Nanobody variants against a DUF4176 domain-containing protein

Target, a DUF4176 domain-containing protein from Bacillales: MNEQFQSRSIDKGNDLLPIGTVLKIDGVEPFIMIYGRKQNQVDGDGKMWDYVGCPYPQGHLSTNTNLFFQHEDIAEVVFKGFETEGELAFRKELDRLLATKDV

Starting nanobody, numbered sequentially: EVQLVESGGGLVQPGGSLRLSCAASGRTSSINPMAWYRQAPGKGRELVAGITVVGLKKYADSVKGRFTISRDNAKNTLYLQMNSLRPEDTAVYYCVAAVRTVSVRSFYREDFYDYWGQGTLVTVSS

Structure prediction before any mutation:
Amino acid sequence: MNEQFQSRSIDKGNDLLPIGTVLKIDGVEPFIMIYGRKQNQVDGDGKMWDYVGCPYPQGHLSTNTNLFFQHEDIAEVVFKGFETEGELAFRKELDRLLATKDV
Amino acid sequence: EVQLVESGGGLVQPGGSLRLSCAASGRTSSINPMAWYRQAPGKGRELVAGITVVGLKKYADSVKGRFTISRDNAKNTLYLQMNSLRPEDTAVYYCVAAVRTVSVRSFYREDFYDYWGQGTLVTVSS
């Protein structure tokens, strides 16, 4: 990359990002695309993860392409996924259900 | 069972390069992430770099841009190309592997990796 080349910065904000978002995680190659949200890692320690992603452009090919991460791990949003009224409503419902469930 | 054997360590001057190799043998078909850890004298072990069976890579901040991790799945061999070496890179380097799904945090957890090599010493000194 040109050392000074940058696409316009996309603020990740504090809300869950939509499915299809492509992002960078510091120190991770390649780009990661979000394909699931609020997931438990089956062979992990039972931790709830904000996201499960896969390598971009390879996509999800098997459990071996999974990468679990939290919102705080995101260094840069490269492409924000498609947002509709339904996605925004579902995002709020997820926050509501998980806030009462986690408490 | 999986056995991991490192090679390629040695003495090199600052600014020099080394390439580490790790040969995996045994029941290697289930291996997913492999990584390099290092331990400097008097220090704890730390992640250097990790790579999954599908090529997803994670680097420690201290080695980004200088080190490149790669793997040859057909040969069951992990590599670490170390360029622009510094005295603070002096350590025993360990090859490690697991048969588990990865998270961003997994790469940094020593207890995540089921298999550990014996280590190879890298000394960066005039």
């Amino acid at each position: 990359m040109n050392e000074q080349f940058q696409s316009r910065s996309i603020d990740k904000g504090n809300d869950l990002l939509p499915i299809g978002t492509v992002l960078k995680i510091d120190g991770v190659e390649p780009f990661i695309m979000i394909y699931g949200r609020k997931q438990n890692q089956v062979d992990g320690d039972g931790k709830m993860w904000d996201y499960v992603g896969c390598p971009y452009p390879q996509g999800h090919l098997s459990t071996n392409t999974n990468l679990f991460f939290q919102h705080e791990d995101i260094a840069e949003v490269v492409f924000k996924g498609f947002e509709t009224e339904g996605e925004l409503a579902f995002r709020k419902e997820l926050d509501r259900l998980l806030a009462t469930k986690d408490v | 069972e999986v056995q991991l054997v490192e090679s390629g360590g040695g003495l090199v001057q600052p600014g020099g390069s080394l390439r580490l190799s790790c040969a995996a043998s045994g029941r290697t078909s289930s291996i997913n992430p492999m990584a390099w850890y290092r331990q400097a004298p008097g220090k704890g072990r730390e992640l250097v770099a990790g790579i999954t069976v599908v090529g997803l890579k994670k680097y420690a901040d201290s080695v980004k841009g200088r080190f490149t991790i790669s793997r040859d799945n057909a040969k069951n061999t992990l590599y670490l190309q170390m360029n622009s070496l510094r005295p603070e890179d002096t350590a025993v380097y360990y090859c490690v592997a697991a048969v588990r799904t990865v998270s961003v945090r997994s790469f940094y957890r020593e207890d995540f990796y089921d298999y550990w090599g014996q280590g190879t010493l890298v000394t960066v000194s005039s």

All structures and binding changes here are computational predictions, not measurements.

1. Problem: Indicate whether L56I+V104I raises, lowers, or preserves the starting nanobody's predicted binding. Solution: Raises it greatly. Binder Ile56 keeps target Leu67 and trades Val28 for Ile32 and Pro55, while binder Asn32 gains target Asn64. Binder Ile104 retains target Ile25, Phe69 and Asp73 but loses Leu67. Isoleucine's branching may fit the nonpolar patch at binder position 56 better, though neither swap is isolated. This variant becomes the baseline.

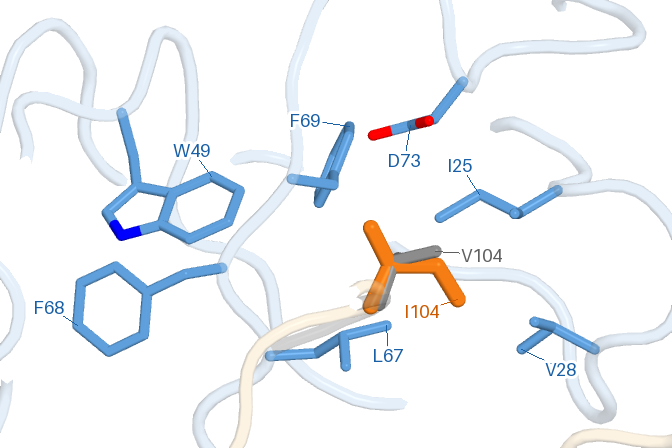
V104I near target Ile25, Leu67 and Phe69, with the old side chain gray, the new one orange and target residues blue. Throughout, dashed lines are the polar contacts of just the one model drawn; some don't hold up in repeat predictions, and the text doesn't count them.

2. Problem: Does K58Y+S103F bring about stronger predicted binding than the baseline's? Solution: No, it weakens sharply. Binder Tyr58 lacks lysine's hydrogen bond to the target Asp26 backbone. Binder Phe103 touches target Trp49 and Phe68 as serine did, but packing elsewhere is lost, including binder Ile56 against target Leu67. The added rings may displace neighbouring contacts.

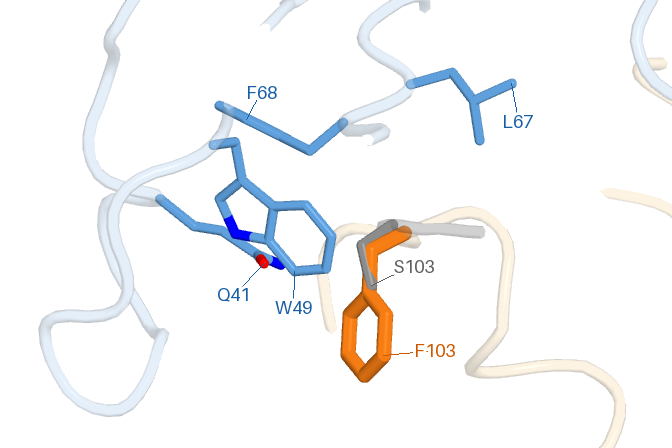
S103F beside target Trp49 and Phe68.

3. Problem: Evaluate N32Q+K58R: better binder, worse binder, or equivalent? Solution: Worse, by prediction. Binder Gln32 hydrogen-bonds to target Asn64, where asparagine packed. Binder Arg58 keeps the bond to the target Asp26 backbone but stops resting on Gly27 and Val28, suggesting that lysine's fit along this loop matters beyond its charge.

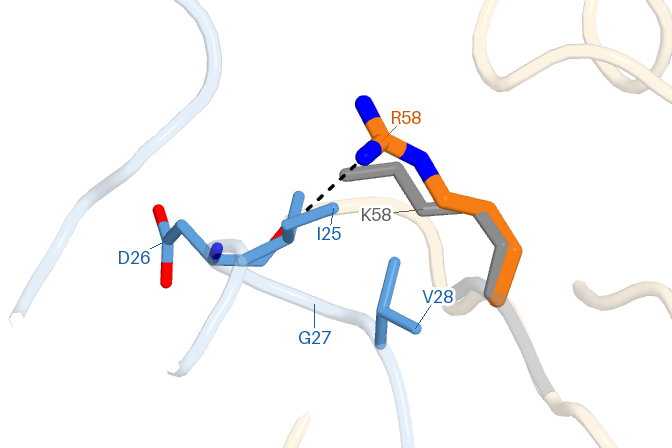
K58R beside target Asp26, Gly27 and Val28.

4. Problem: Indicate whether I56Y+K58E raises, lowers, or preserves modelled binding. Solution: Lowers it greatly. The variant cannot be placed reliably, so its contacts are unknown. Binder Tyr56 may crowd target Ile32, Pro55 and Leu67, and binder Glu58 would bring negative charge near target Asp26.

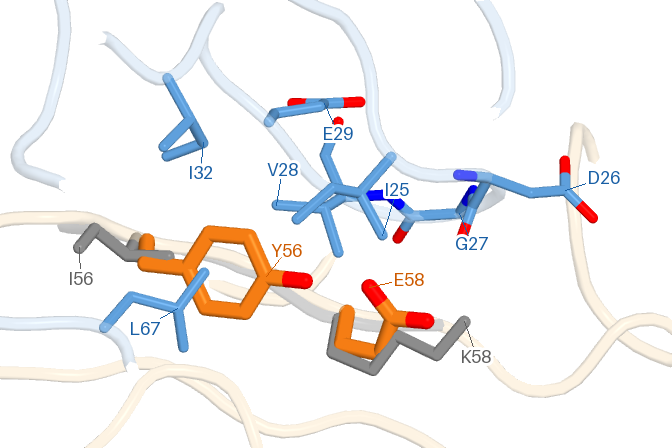
I56Y+K58E laid onto the baseline pose, near target Asp26, Ile32 and Leu67.

5. Problem: Does V102P+I104V give stronger binding than the baseline? Solution: Yes, stronger binding is predicted. Binder Pro102 keeps valine's packing on target Leu67 and backbone bond with Phe68, and its ring may stiffen CDR3 against this strand. Binder Val104 regains target Leu67 and binder Thr101 gains target Asn66, although some packing on target Asn64 and Trp49 goes. Either swap could be responsible, and both enter the baseline.

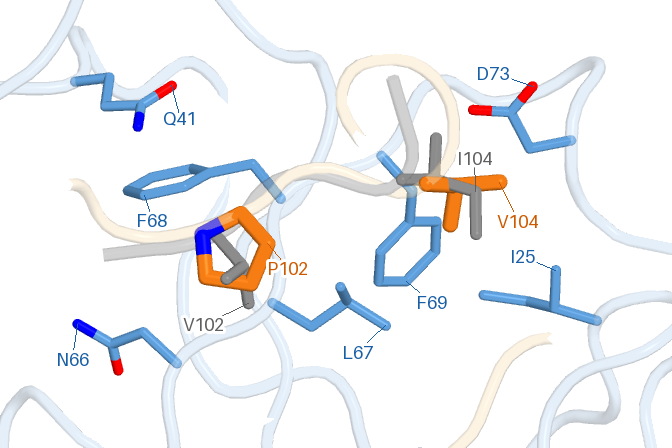
V102P+I104V along target Leu67, Phe68 and Phe69.

6. Problem: Evaluate I56G+K57E: better, worse, or equivalent? Solution: A far worse predicted binder. No dependable pose emerges. Glycine removes the binder side chain that met target Ile32, Pro55 and Leu67. Binder Lys57 pairs backbones with target Glu29, so a glutamate there might suffer charge repulsion.

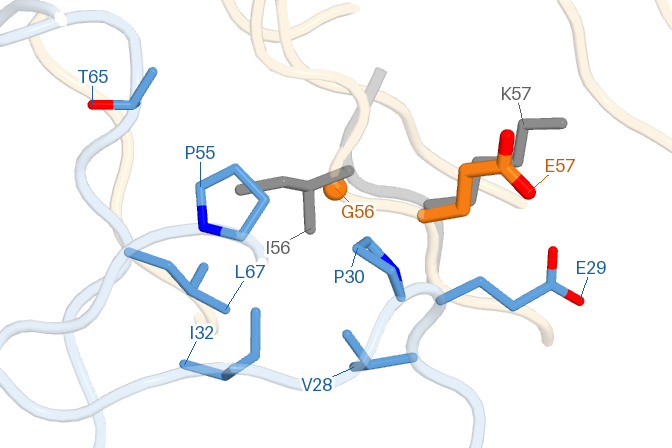
I56G+K57E laid onto the baseline pose, near target Glu29, Pro55 and Leu67.

7. Problem: Indicate whether I56V+K58R raises, lowers, or preserves computed binding. Solution: Lowers it. The shorter binder Val56 touches target Pro30 and Pro55 but misses Ile32 and Leu67. Binder Arg58 keeps only target Val28, and binder Lys64 loses its salt bridge to target Asp26. Both the nonpolar and polar anchors appear to loosen.

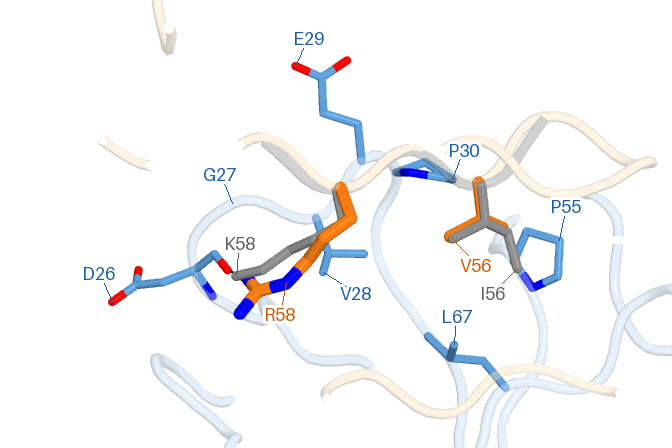
I56V+K58R with target Asp26, Val28, Pro30 and Pro55.

8. Problem: Does K58R+R100G strengthen predicted binding? Solution: No, it weakens greatly. Binder Arg58 holds target Asp26 and Val28 but loses Gly27, binder Gly100 gives up arginine's contact with target Asp43, and binder Ile56 leaves target Ile32. Glycine may also make CDR3 too flexible.

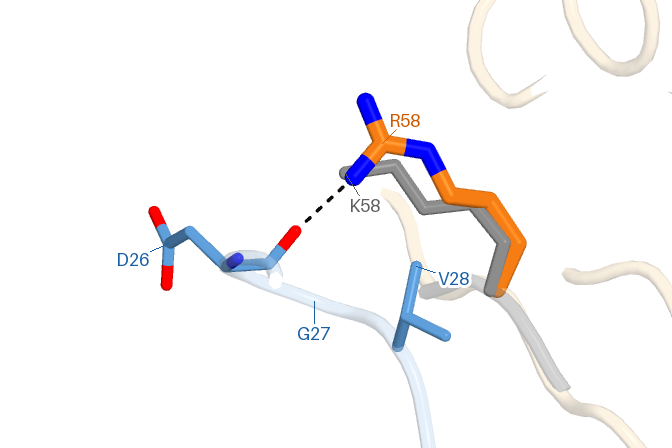
K58R against target Asp26, Gly27 and Val28.

9. Problem: Evaluate N32T+V104F: better binder, worse binder, or equivalent? Solution: Far worse in the model. Its placement is uncertain. In the baseline, binder Asn32 only grazes target Asn64, whereas binder Val104 sits among target Ile25, Leu67, Phe69 and Asp73. Crowding by phenylalanine therefore seems the likelier cause.

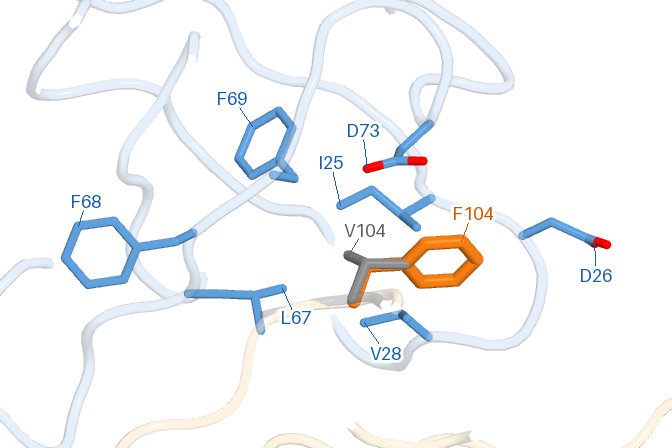
V104F among target Ile25, Leu67, Phe69 and Asp73.

10. Problem: Indicate whether T101I+P102Q raises, lowers, or preserves expected binding. Solution: Lowers it. Binder Ile101 keeps its backbone bond to target Gln41 but loses threonine's packing on Asn66 and Phe68. Binder Gln102 merely brushes the target strand, without proline's Leu67 packing or Phe68 backbone bond. A new hydrogen bond from binder Asn32 to target Asn64 apparently cannot compensate.

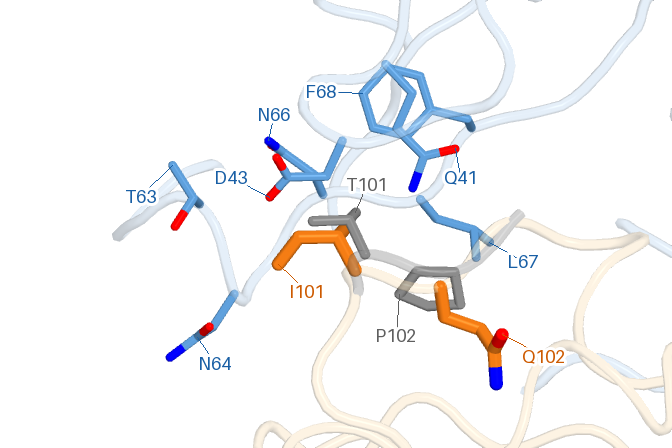
T101I+P102Q near target Gln41, Asn66, Leu67 and Phe68.

11. Problem: Does I56E+V104Q bring about stronger binding than the baseline's? Solution: No, predicted binding falls steeply. No reliable complex is obtained. Both swaps put polar groups where aliphatic binder side chains met target Leu67 and its nonpolar neighbours, and burying such groups without partners is probably costly.

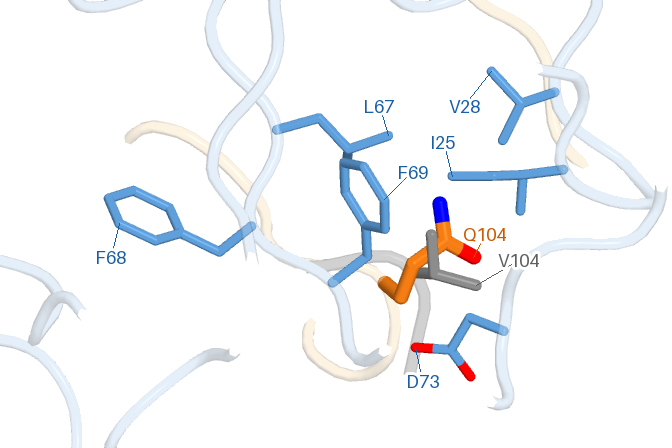
V104Q near target Ile25, Leu67 and Phe69.

12. Problem: Evaluate I56E+Y59W: better, worse, or equivalent? Solution: Predicted to be far worse. The pose is unresolved. Binder Glu56 would put a charge against nonpolar target Ile32, Pro55 and Leu67. Binder Tyr59 bonds to target Gly27 through its backbone, which tryptophan could also do, so glutamate is the stronger suspect.

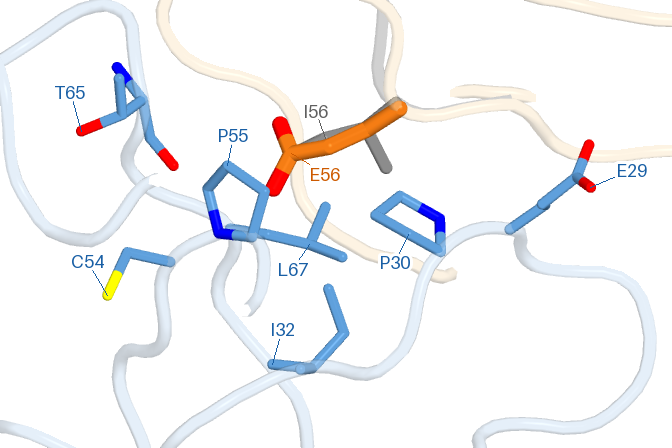
I56E near target Ile32, Pro55 and Leu67.

13. Problem: Indicate whether T101S+R105Y raises, lowers, or preserves modelled binding. Solution: Lowers it. Binder Ser101, lacking threonine's methyl, loses target Asn66 but bonds to the Thr63 backbone. Binder Tyr105 exchanges salt bridges with target Glu72 and Asp73 for packing on Trp49 and Asp73 and a hydrogen bond to Asp73. Binder Val104 also loses target Leu67, so looser CDR3 packing may contribute.

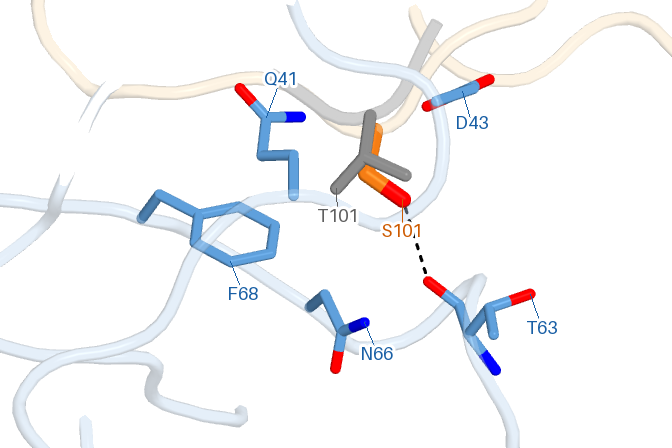
T101S with target Gln41, Thr63, Asn66 and Phe68.

14. Problem: Does K58E+R100H strengthen computed binding? Solution: No, it weakens greatly. Binder Glu58 keeps target Gly27 but loses Val28 and the Asp26 backbone bond, which a carboxylate cannot donate. Binder His100 scarcely reaches target Asp43, where arginine packed. Both swaps remove positive charge near target aspartates, which plausibly hurts.

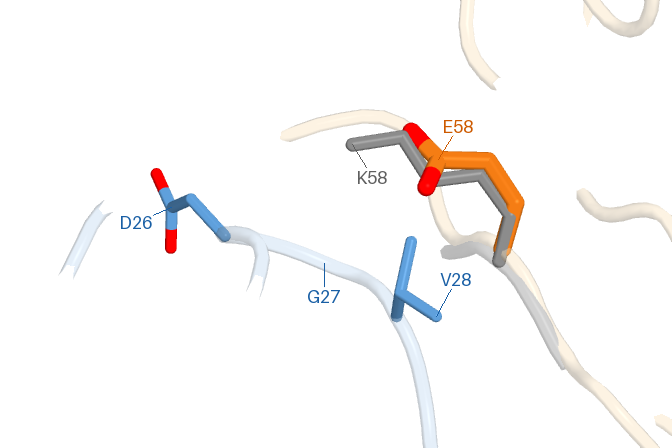
K58E beside target Asp26, Gly27 and Val28.

15. Problem: Evaluate P33V+R105S: better binder, worse binder, or equivalent? Solution: A better predicted binder. Binder position 33, in CDR1, makes no lasting target contact before or after. Binder Ser105 only skims target Trp49, giving up arginine's salt bridges with Glu72 and Asp73, and binder Ile56 loses target Ile32. The contacts do not explain the gain. Both swaps join the baseline.

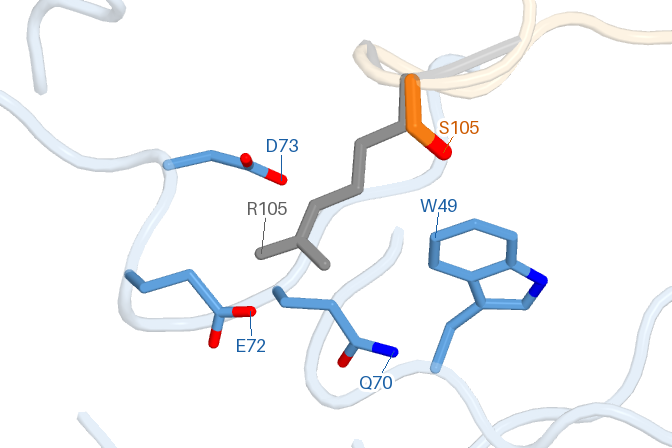
R105S near target Trp49, Glu72 and Asp73.

16. Problem: Indicate whether R100S+V104Y raises, lowers, or preserves predicted binding. Solution: Lowers it greatly. Binder Ser100 loses only a faint contact with target Asp43. Binder Tyr104 keeps the backbone bond with target Phe68 but leaves Leu67 and Phe69 for Val28, suggesting that the ring is too large for valine's niche.

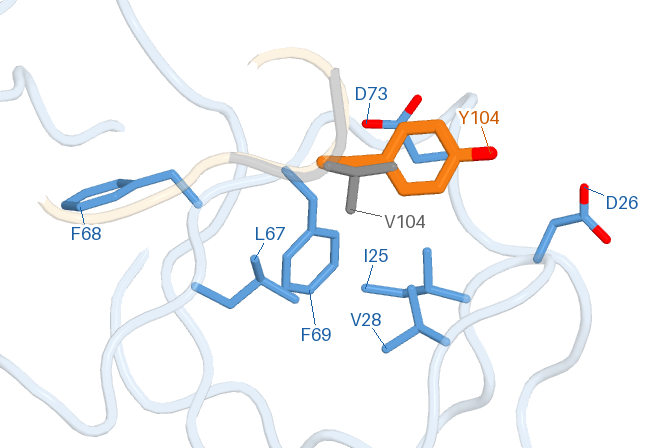
V104Y among target Ile25, Val28, Leu67 and Phe69.

17. Problem: Does T101S+P102V give stronger binding than the baseline? Solution: No, much weaker binding is expected. The backbone bonds to target Gln41 and Phe68 survive, but binder Ser101 loses packing on target Asn66 and Phe68, and binder Val102 on target Leu67. Those hydrogen bonds seem to need close side-chain packing alongside them.

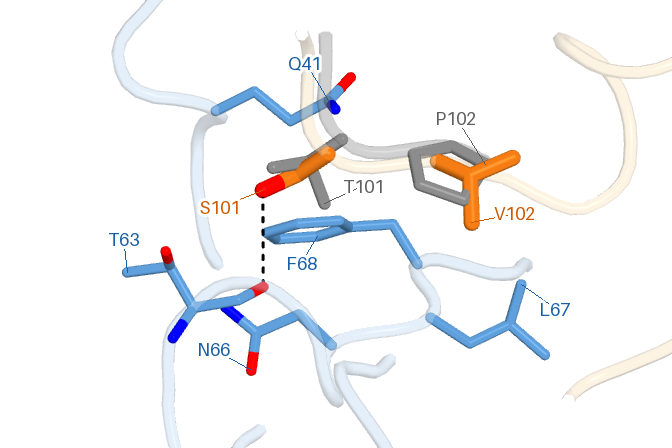
T101S+P102V with target Gln41, Asn66, Leu67 and Phe68.

18. Problem: Evaluate N32M+V54S: better, worse, or equivalent? Solution: About equivalent in predicted binding. Binder Met32 settles against target Asn64, which asparagine hardly reached. Binder Ser54 keeps target Thr65 and replaces valine's packing on Asn64 with a hydrogen bond to its backbone, while binder Ile56 regains target Ile32. This polar patch may accept either chemistry, or the swaps may offset each other. The baseline stays.

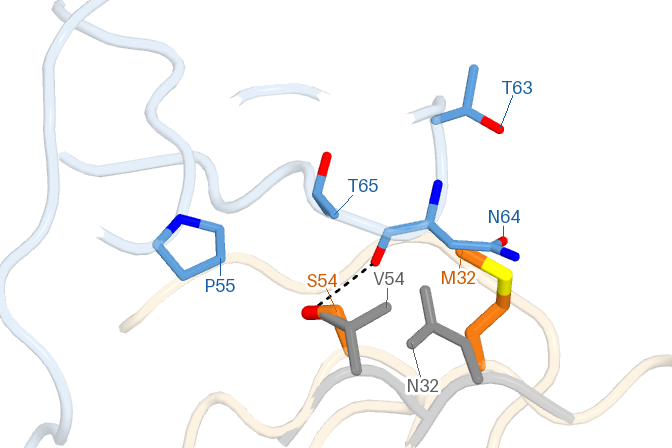
N32M+V54S beside target Asn64 and Thr65.

19. Problem: Indicate whether V54L+I56N raises, lowers, or preserves computed binding. Solution: Lowers it greatly. No trustworthy pose results. Binder Leu54 may crowd target Asn64 and Thr65, where valine fits, and polar binder Asn56 probably suits target Pro55 and Leu67 poorly.

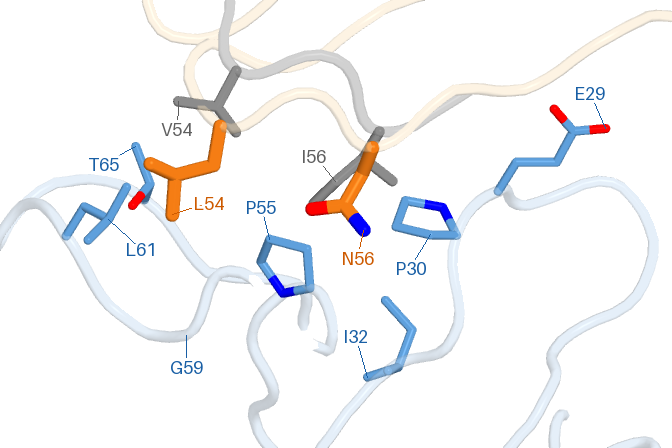
V54L+I56N laid onto the baseline pose, near target Ile32, Pro55 and Thr65.

The best design overall is variant 15, which carries P33V+L56I+V102P+R105S and is predicted to bind far better than the start: EVQLVESGGGLVQPGGSLRLSCAASGRTSSINVMAWYRQAPGKGRELVAGITVVGIKKYADSVKGRFTISRDNAKNTLYLQMNSLRPEDTAVYYCVAAVRTPSVSSFYREDFYDYWGQGTLVTVSS

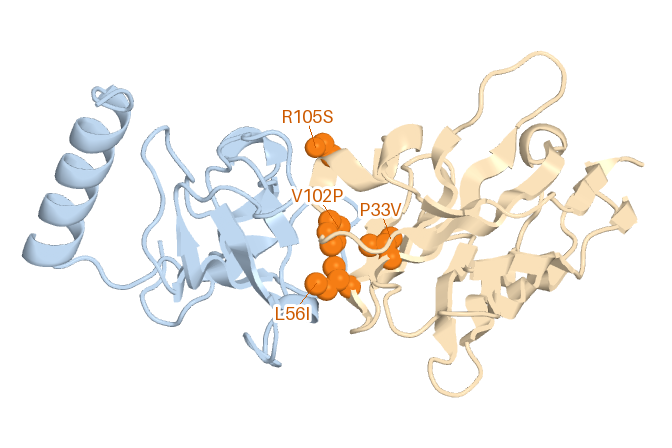
The final complex, with the target pale blue, the binder pale orange and side chains that differ from the start as orange spheres.

The predictions favor a binder that grips through CDR2 and CDR3, although paired swaps leave each position's preference an inference. In CDR2, they favor isoleucine at 56 against target Pro55 and Leu67, and lysine at 58 against target Asp26 and Val28. The backbones of binder Lys57 and Tyr59 pair with target Glu29 and Gly27, binder Val53 and Val54 cover target Asn64, and binder framework Lys64 forms a salt bridge with target Asp26.

In CDR3, they favor compact side chains along target Asn66 to Phe69: threonine at 101, proline at 102, serine at 103 and valine at 104, with backbone bonds to target Gln41 and Phe68. Salt bridges from binder position 105 appear dispensable. The binder changes to avoid are polar, aromatic or undersized residues at 56, replacements for Lys58, aromatic or polar residues at 104, and swaps that loosen packing at 101 and 102.